# Mutating a nanobody against a sigma-70 region 4 domain protein

A helical surface that mixes charged and nonpolar side chains poses a double problem: a binder must cover the hydrophobic patches while compensating the charges it shields from water. Here that surface belonged to an RNA polymerase sigma factor 70 region 4 type 2 domain-containing protein from Actinomycetota.

Target: MSPEEFTATYRQLLPQITKYLARRVSPSDVEEIASRIFEIAWLKRTQAPKGFELPWLYRIAGYVVANHRRSENTKASFLLGFRPIDSSPSAEEIAISDLALSEAWAKLTPAERLVISLSAFEGLDNPSAAITLEISTNAFALRLSKAKAKLRKLLS

Starting nanobody: QVQLQESGGGLVQPGGSLRLSCAASGFTVSKFPLYWVRQAPEKGLEWVSTIYMEVGETYYKDSVKGRFTVSRDNAKNTLYLQMNSLKPEDAAQYYCARPNFKRADDDYRGQGTQVTVSS

A model of the two together, with the target as the first chain:
């Protein structure tokens, strides 16, 4: 993949990455974090699965967001492949205005919020979200089903 | 406010050298990719070189490999393009640029600096 081909891909996907980040980080950090995501994507470009570039970028974005949240308190290395459990959006970051829904959302674990958000906000189907989380499609489907059931119970 | 300001252009004989500078403000150069493009009269913009930050890997158009070197000085927040063995076809207005990660196709770019190679 040439630098020109890579640039074309990043321009096409930038709106989706920007929206992903807007739900997870402050507006003032979006450009720097996006730049870091695309730097890592460039370095690992030979690993990008053909036809699944967006879910693969979301995988990278999860690592970068998790490291960003951690490094605000410590100097943490995100090049170690740390699993991005703490990349889930909060109720405030996704602008939930319904008090009952906001409270229920806050009672979910970060992992539960992550699987629901990838489906509901990033709009990924199960195979694509499985690529993002580095799990099987069936494992993602099961985790999503369980997370949704918990959210429904908290709203009842 | 993101700003880029090129300087160091001028007139040089074939085989000569110039060093272009790109002073950046409103962002830290080590945190963004930066690139050089050039435009000769009646031609479109042509990519010349890129440096990826923080890793610092550099990339060049084939026609300038071995003659041009892109570098940065983080303390001065400045990007450089060292141009050696200049040829008449290198004559152009040179711009440094940074991707806009909020608006695709709206990259930040300076006013440019002119490089002229005398015949």
């Amino acid at each position: 993949m040439s630098p020109e081909e890579f640039t074309a891909t990043y321009r096409q996907l930038l709106p989706q990455i920007t929206k992903y980040l807007a739900r997870r980080v402050s507006p003032s950090d979006v450009e720097e974090i996006a730049s870091r995501i695309f730097e890592i994507a460039w370095l690992k470009r030979t690993q990008a699965p053909k036809g699944f570039e967006l879910p693969w970028l979301y995988r990278i974005a999860g690592y970068v967001v998790a490291n960003h949240r951690r490094s605000e308190n410590t100097k943490a290395s995100f090049l170690l492949g740390f699993r991005p459990i703490d990349s889930s959006p909060s109720a405030e970051e996704i602008a939930i205005s319904d008090l009952a829904l906001s409270e229920a959302w806050a009672k979910l674990t970060p992992a539960e919020r992550l699987v629901i958000s990838l489906s509901a906000f990033e709009g990924l189907d199960n195979p694509s979200a499985a690529i993002t989380l580095e799990i099987s499609t069936n494992a993602f489907a099961l985790r999503l089903s369980k997370a949704k059931a918990k959210l429904r119970k908290l709203l009842s | 406010q993101v700003q880029l300001q090129e300087s160091g252009g001028g007139l040089v004989q074939p085989g000569g050298s110039l060093r272009l500078s790109c002073a950046a403000s409103g962002f830290t150069v080590s945190k963004f990719p930066l690139y050089w493009v050039r435009q000769a009269p009646e031609k479109g913009l042509e990519w010349v070189s890129t440096i990826y930050m923080e890793v610092g890997e550099t990339y060049y158009k084939d026609s300038v490999k071995g003659r041009f070197t892109v570098s940065r000085d983080n303390a001065k927040n400045t990007l450089y393009l060292q141009m050696n063995s200049l040829k008449p076809e290198d004559a152009a207005q040179y711009y440094c640029a940074r991707p806009n990660f909020k608006r695709a196709d709206d990259d930040y770019r300076g006013q440019g600096t002119q490089v002229t190679v005398s015949s």

All structures and outcomes were computed, and experiments might show otherwise. Each variant was built on and compared with the reference, the best design up to that point. Mutations refer to the nanobody, numbered sequentially along its chain.

## F101L/D107S/Y108A

In CDR3, Phe101 lay against target Tyr10, Leu14, Glu31, Ala34, Ser35 and Phe38, Asp107 formed a salt bridge with target Arg11, and Tyr108 grazed Glu31. The variant was a worse predicted binder than the reference. It could not be placed reliably, perhaps reflecting lost aromatic packing, lost charge pairing or both.

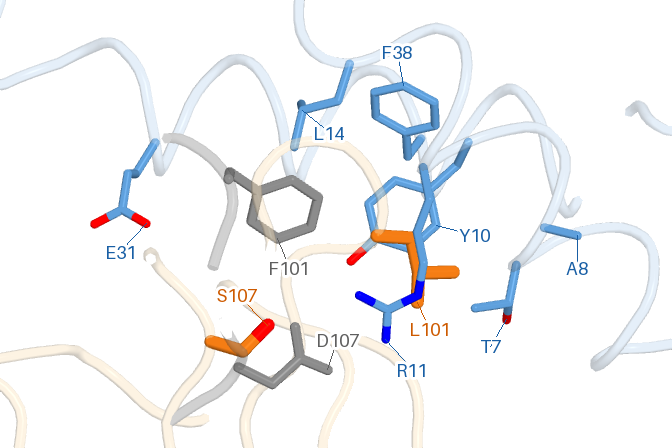
F101L/D107S overlaid on the earlier pose near target Arg11, Leu14 and Phe38, with old side chains gray, new ones orange and target residues blue. Dashes in these pictures mark polar contacts in a single prediction; only those that persist from model to model count as bonds in the text.

## F32Y

Phe32 in CDR1 rested on target Glu31, Glu32 and Ser35. With tyrosine, predicted binding deteriorated. No dependable pose emerged, but the added hydroxyl may have been hard to accommodate.

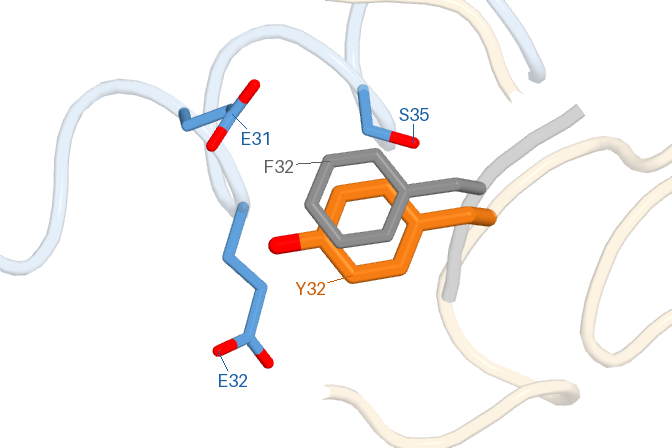
F32Y beside target Glu31, Glu32 and Ser35.

## R98Y

Arg98 in CDR3 formed a salt bridge with target Glu31. Following R98Y, the modelled complex was much less stable. Its geometry was uncertain, though neutral tyrosine probably left the glutamate without an important countercharge.

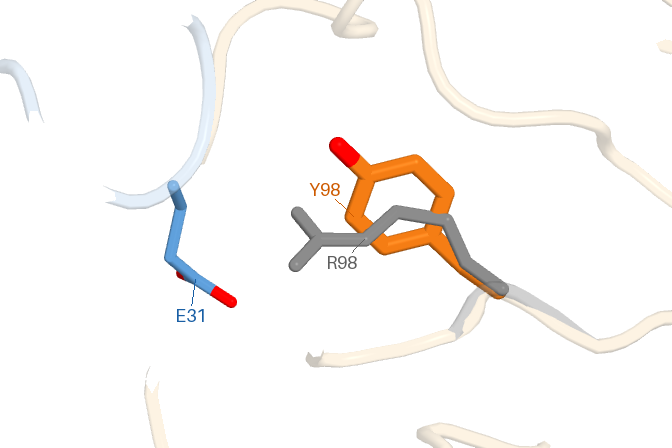
R98Y on the earlier pose, with target Glu31.

## M53N/V55L/F101L

In CDR2, Met53 grazed target Glu39, while Val55 touched Leu43 and made a backbone hydrogen bond to Glu39. Binder Phe101 occupied the patch around target Phe38. This variant was predicted to bind far worse than the reference. Without a credible pose, no single mutation could be blamed.

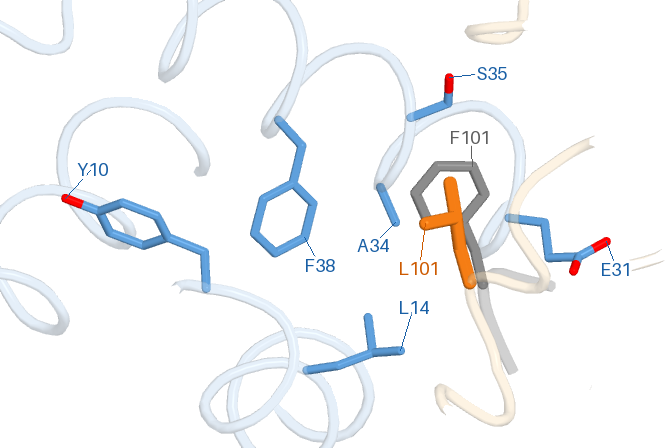
F101L among target Tyr10, Leu14 and Phe38.

## F101Y

Besides packing its ring, Phe101 made backbone hydrogen bonds to target Thr18 and Glu31. With tyrosine, predicted binding improved, and this variant became the reference.

Tyr101 kept those bonds and the packing, except against target Tyr10. Elsewhere, framework Trp47 reached target Glu4, binder Tyr52 reached target Pro3 and Glu39, and binder Val55 lost its hydrogen bond. The gain may have come from a small repositioning of the nanobody.

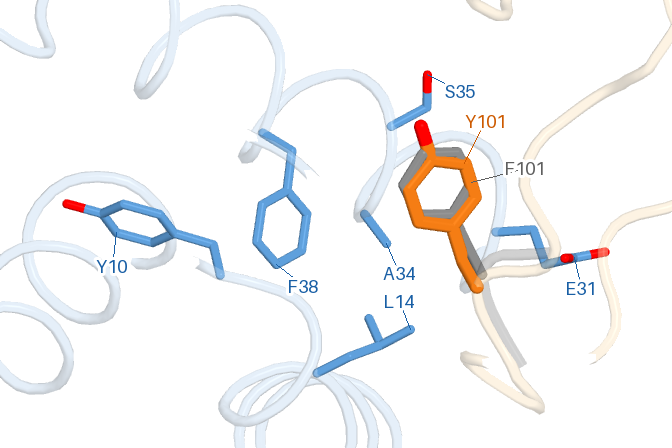
F101Y with target Tyr10, Leu14 and Phe38.

## F32T/Y52K/V55N

Phe32 covered target Glu31, Glu32 and Ser35; in CDR2, Tyr52 met target Pro3, Glu39 and Trp42, and Val55 met Leu43. After these mutations, the computed complex was far less stable. No pose was well defined, and the polar replacements plausibly sacrificed hydrophobic packing.

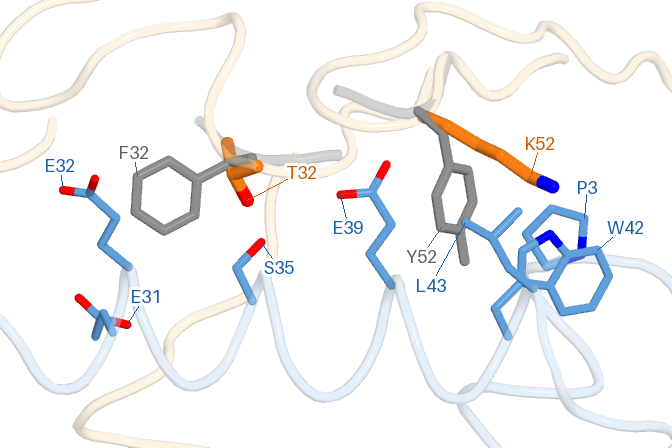
Y52K/F32T on the earlier pose, near target Pro3, Glu32 and Trp42.

## D107N

Asp107 paired with target Arg11. The D107N variant was a much worse predicted binder than the reference and lacked a reliable pose. Because asparagine nearly matches aspartate in size, the negative charge was probably what mattered.

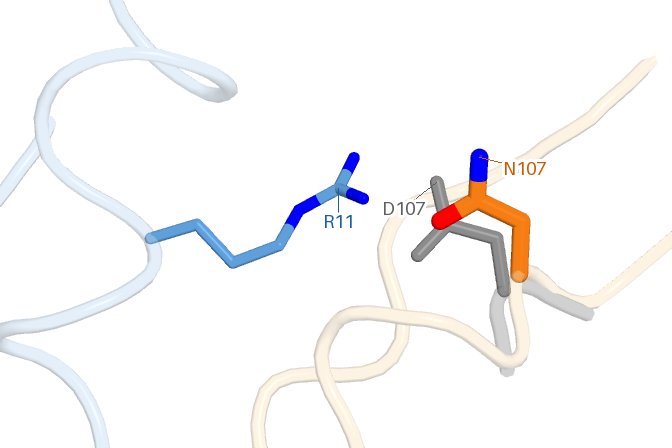
D107N opposite target Arg11.

## V55P/K102A/A104P

Val55 touched target Leu43. In CDR3, Lys102 lay against target Glu31, and Ala104 met target Arg11 through packing and a backbone hydrogen bond. Predicted binding deteriorated sharply. The new contacts were unresolved; either proline could have distorted its loop, or shortening the lysine could have cost packing.

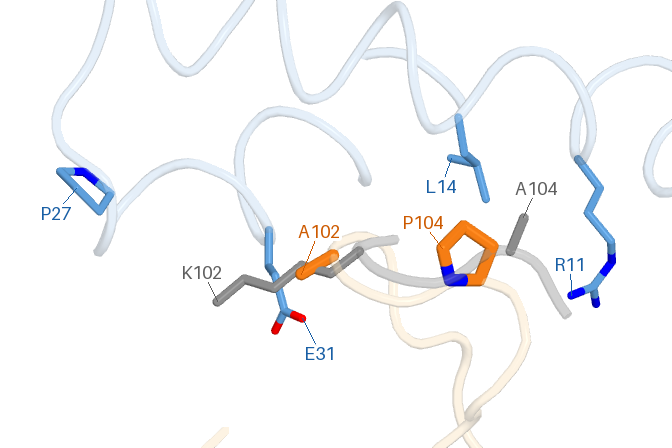
A104P/K102A near target Arg11, Pro27 and Glu31.

## N100D

Asn100 in CDR3 only brushed target Leu14 and Glu31. Following N100D, the modelled complex was much less stable. Repulsion from Glu31 was a plausible cause, although no trustworthy structure confirmed it.

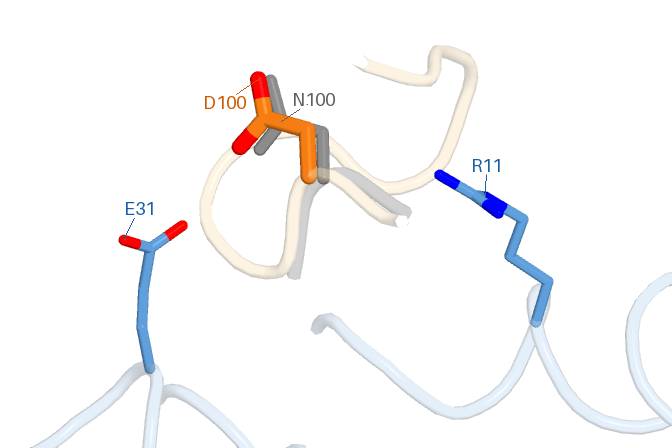
N100D with target Arg11 and Glu31.

## F32S/N100Y/K102Y/A104W

Phe32, Lys102 and, marginally, Asn100 bordered target Glu31, while Ala104 adjoined target Arg11. The variant was predicted to bind far worse than the reference. Its placement was uncertain; the bulky aromatics may have crowded CDR3 while serine removed CDR1 packing.

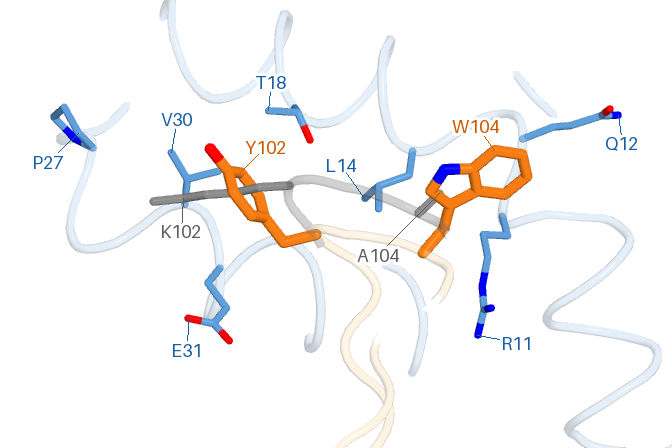
K102Y/A104W near target Arg11, Pro27 and Glu31.

## Y52F/E54R/K102R/A104G

Glu54 in CDR2 paired with target Arg36 but sat near the like-charged Glu39, to which it made a backbone hydrogen bond. Tyr52 touched target Pro3, Glu39 and Trp42; Lys102 and Ala104 touched target Glu31 and Arg11, respectively. Predicted binding improved, and the whole set was carried forward.

Phe52 kept its packing and Gly104 its backbone bond. Arg54 lay against Arg36 and Glu39, now with a like charge near Arg36. Arg102 added a salt bridge to Glu31 and a hydrogen bond to the backbone of target Pro27. Better matching of the acidic surface may have helped, but no mutation was isolated.

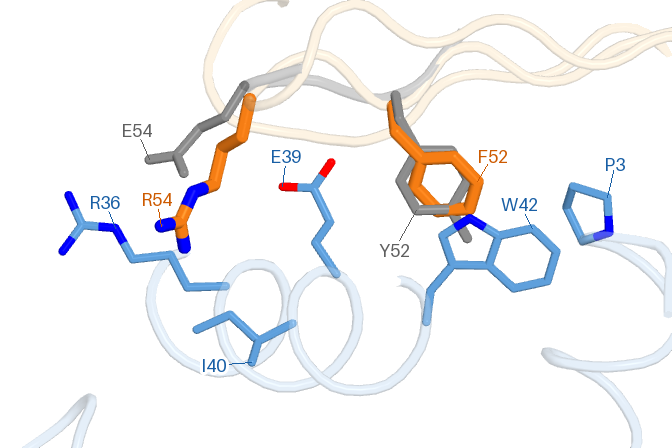
Y52F/E54R beside target Pro3, Arg36, Glu39 and Trp42.

## R54H

Arg54 contacted target Arg36 and Glu39. With histidine, the computed complex was less stable. His54 retained only Glu39. Binder Met53 gained contact with Glu39, but Trp47 and Val55 lost target Pro3 and Leu43, respectively. Arginine's reach and charge probably suited the site better.

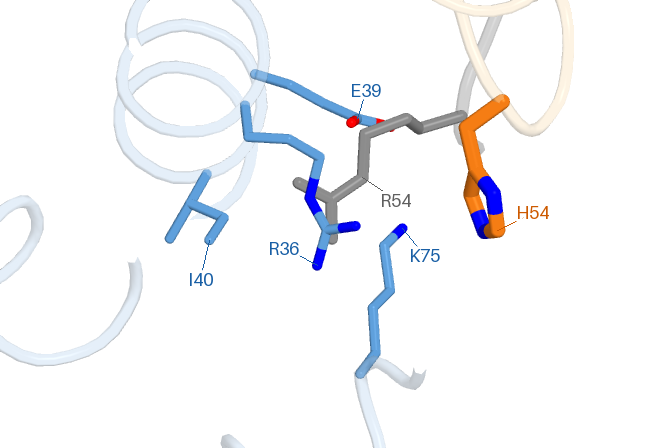
R54H near target Arg36, Glu39 and Ile40.

## E57L/Y101F/D106S

Glu57 in CDR2 grazed target Leu43, Tyr101 filled the patch around target Phe38, and Asp106 in CDR3 had no lasting contact. The variant was a better predicted binder than the reference and replaced it.

Leu57 still only brushed Leu43, Ser106 brushed target Arg11, and Phe101 and Arg102 lost their hold on target Glu31. Binder Pro33 and Phe52 gained packing on Phe38, and Pro33 also on target Glu39. Shedding negative charge near an acidic surface may have helped; the result did not show that phenylalanine itself beat tyrosine.

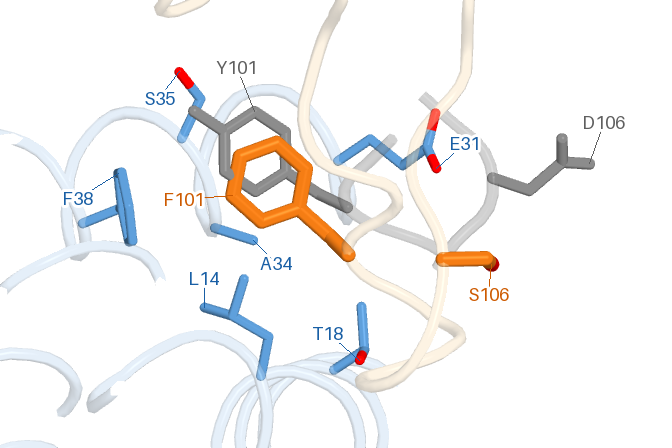
Y101F/D106S with target Leu14, Thr18 and Phe38.

## V55P

In this reference, Val55 touched target Leu43 and again made a backbone hydrogen bond to Glu39. Predicted binding improved, and proline was retained.

Pro55 made no steady contact, but binder Met53 gained packing on target Ser35 and Glu39, and Arg54 traded contact with target Arg36 for a salt bridge to Glu39. Proline may have shaped CDR2 to its neighbours' advantage. The earlier loss with V55P/K102A/A104P thus probably reflected the accompanying mutations or the different background.

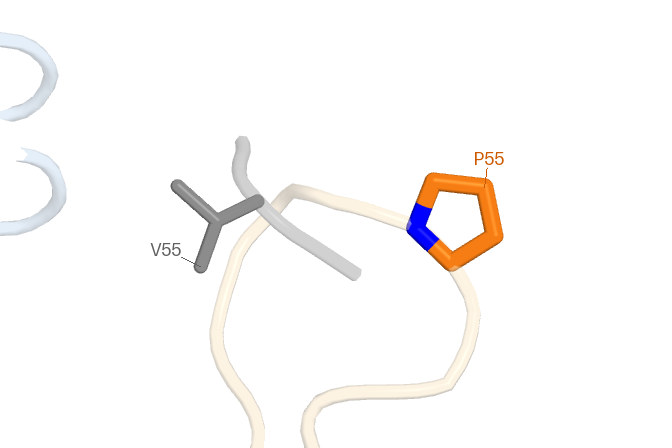
V55P, with the earlier binder overlaid on the variant's pose and no target residue near enough to draw.

## F101L/R102Q/R103F

Phe101 contacted target Leu14, Ala34, Ser35 and Phe38, with a backbone bond to Thr18. Its CDR3 neighbours Arg102 and Arg103 only skimmed the target, both near Pro15. Following these mutations, the modelled complex was far less stable.

Leu101 lost Phe38 and Thr18 and engaged target Glu31, as did Gln102, while Phe103 settled on Pro15. Every variant containing F101L fared worse, which implicated loss of the ring, although it was never tested alone.

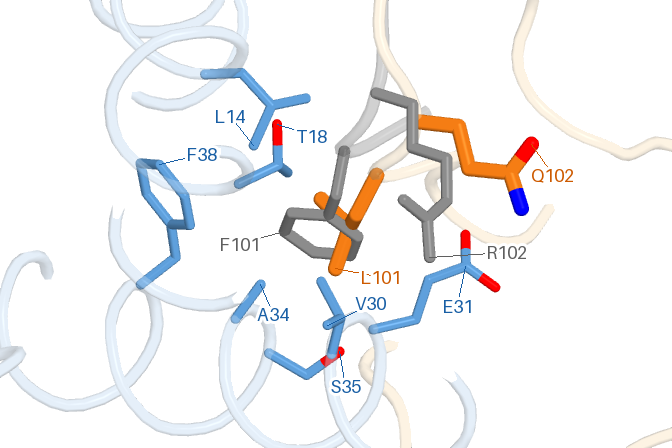
F101L/R102Q among target Thr18, Glu31 and Phe38.

## F32R

Phe32 still covered target Glu31, Glu32 and Ser35. The F32R variant was a worse predicted binder than the reference. Arg32 formed a salt bridge with Glu31 but gave up Glu32 and Ser35, suggesting that the ring's fit outweighed an extra charge pair.

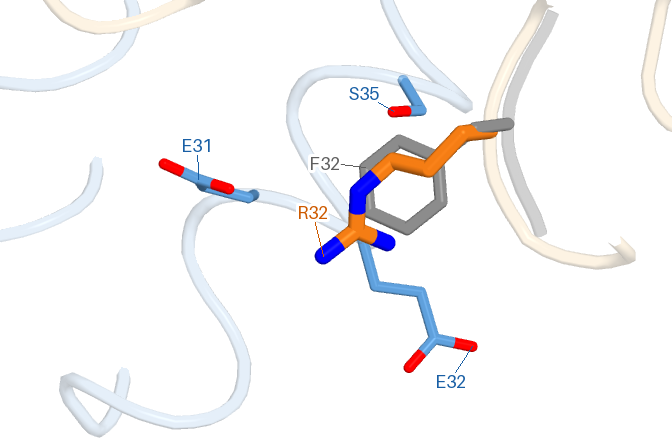
F32R beside target Glu31, Glu32 and Ser35.

## Final design and interface preferences

The best design was the V55P variant, carrying Y52F/E54R/V55P/E57L/K102R/A104G/D106S, with position 101 back at phenylalanine. Its interface was modelled with confidence, and its predicted binding was far better than that of the starting nanobody.

Final nanobody: QVQLQESGGGLVQPGGSLRLSCAASGFTVSKFPLYWVRQAPEKGLEWVSTIFMRPGLTYYKDSVKGRFTVSRDNAKNTLYLQMNSLKPEDAAQYYCARPNFRRGDSDYRGQGTQVTVSS

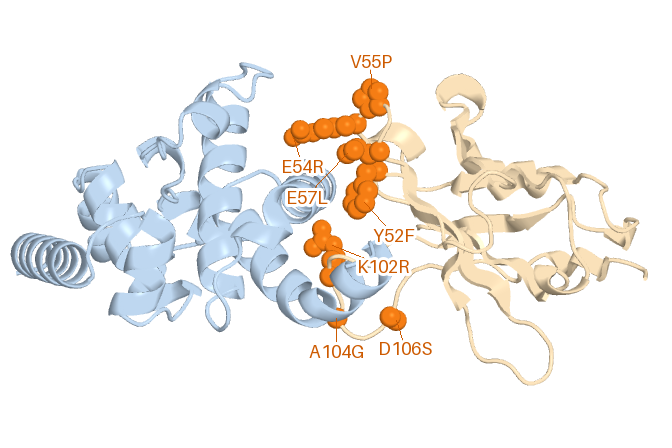
The final complex, with the target pale blue, the binder pale orange and side chains that differ from the start as orange spheres.

The predictions favored an aromatic ring at binder position 101 against target Leu14, Ala34 and Phe38, and phenylalanine at 32. They also favored complementary charges: binder Arg98 for target Glu31, Asp107 for Arg11, and Arg54 for Glu39, the last apparently helped by proline at 55. Binder Trp47, Phe52 and Tyr59 covered the region around target Pro3 and Trp42, and Leu57 ultimately packed against target Glu39 and Leu43, although none of these was tested individually.

The predictions disfavored neutralizing position 98 or 107, placing an acid at 100, using histidine at 54, or replacing Phe32 even with tyrosine. Leucine at 101 and bulky aromatics at 100, 102 and 104 also appeared unfavorable, on the weaker evidence of combined mutations.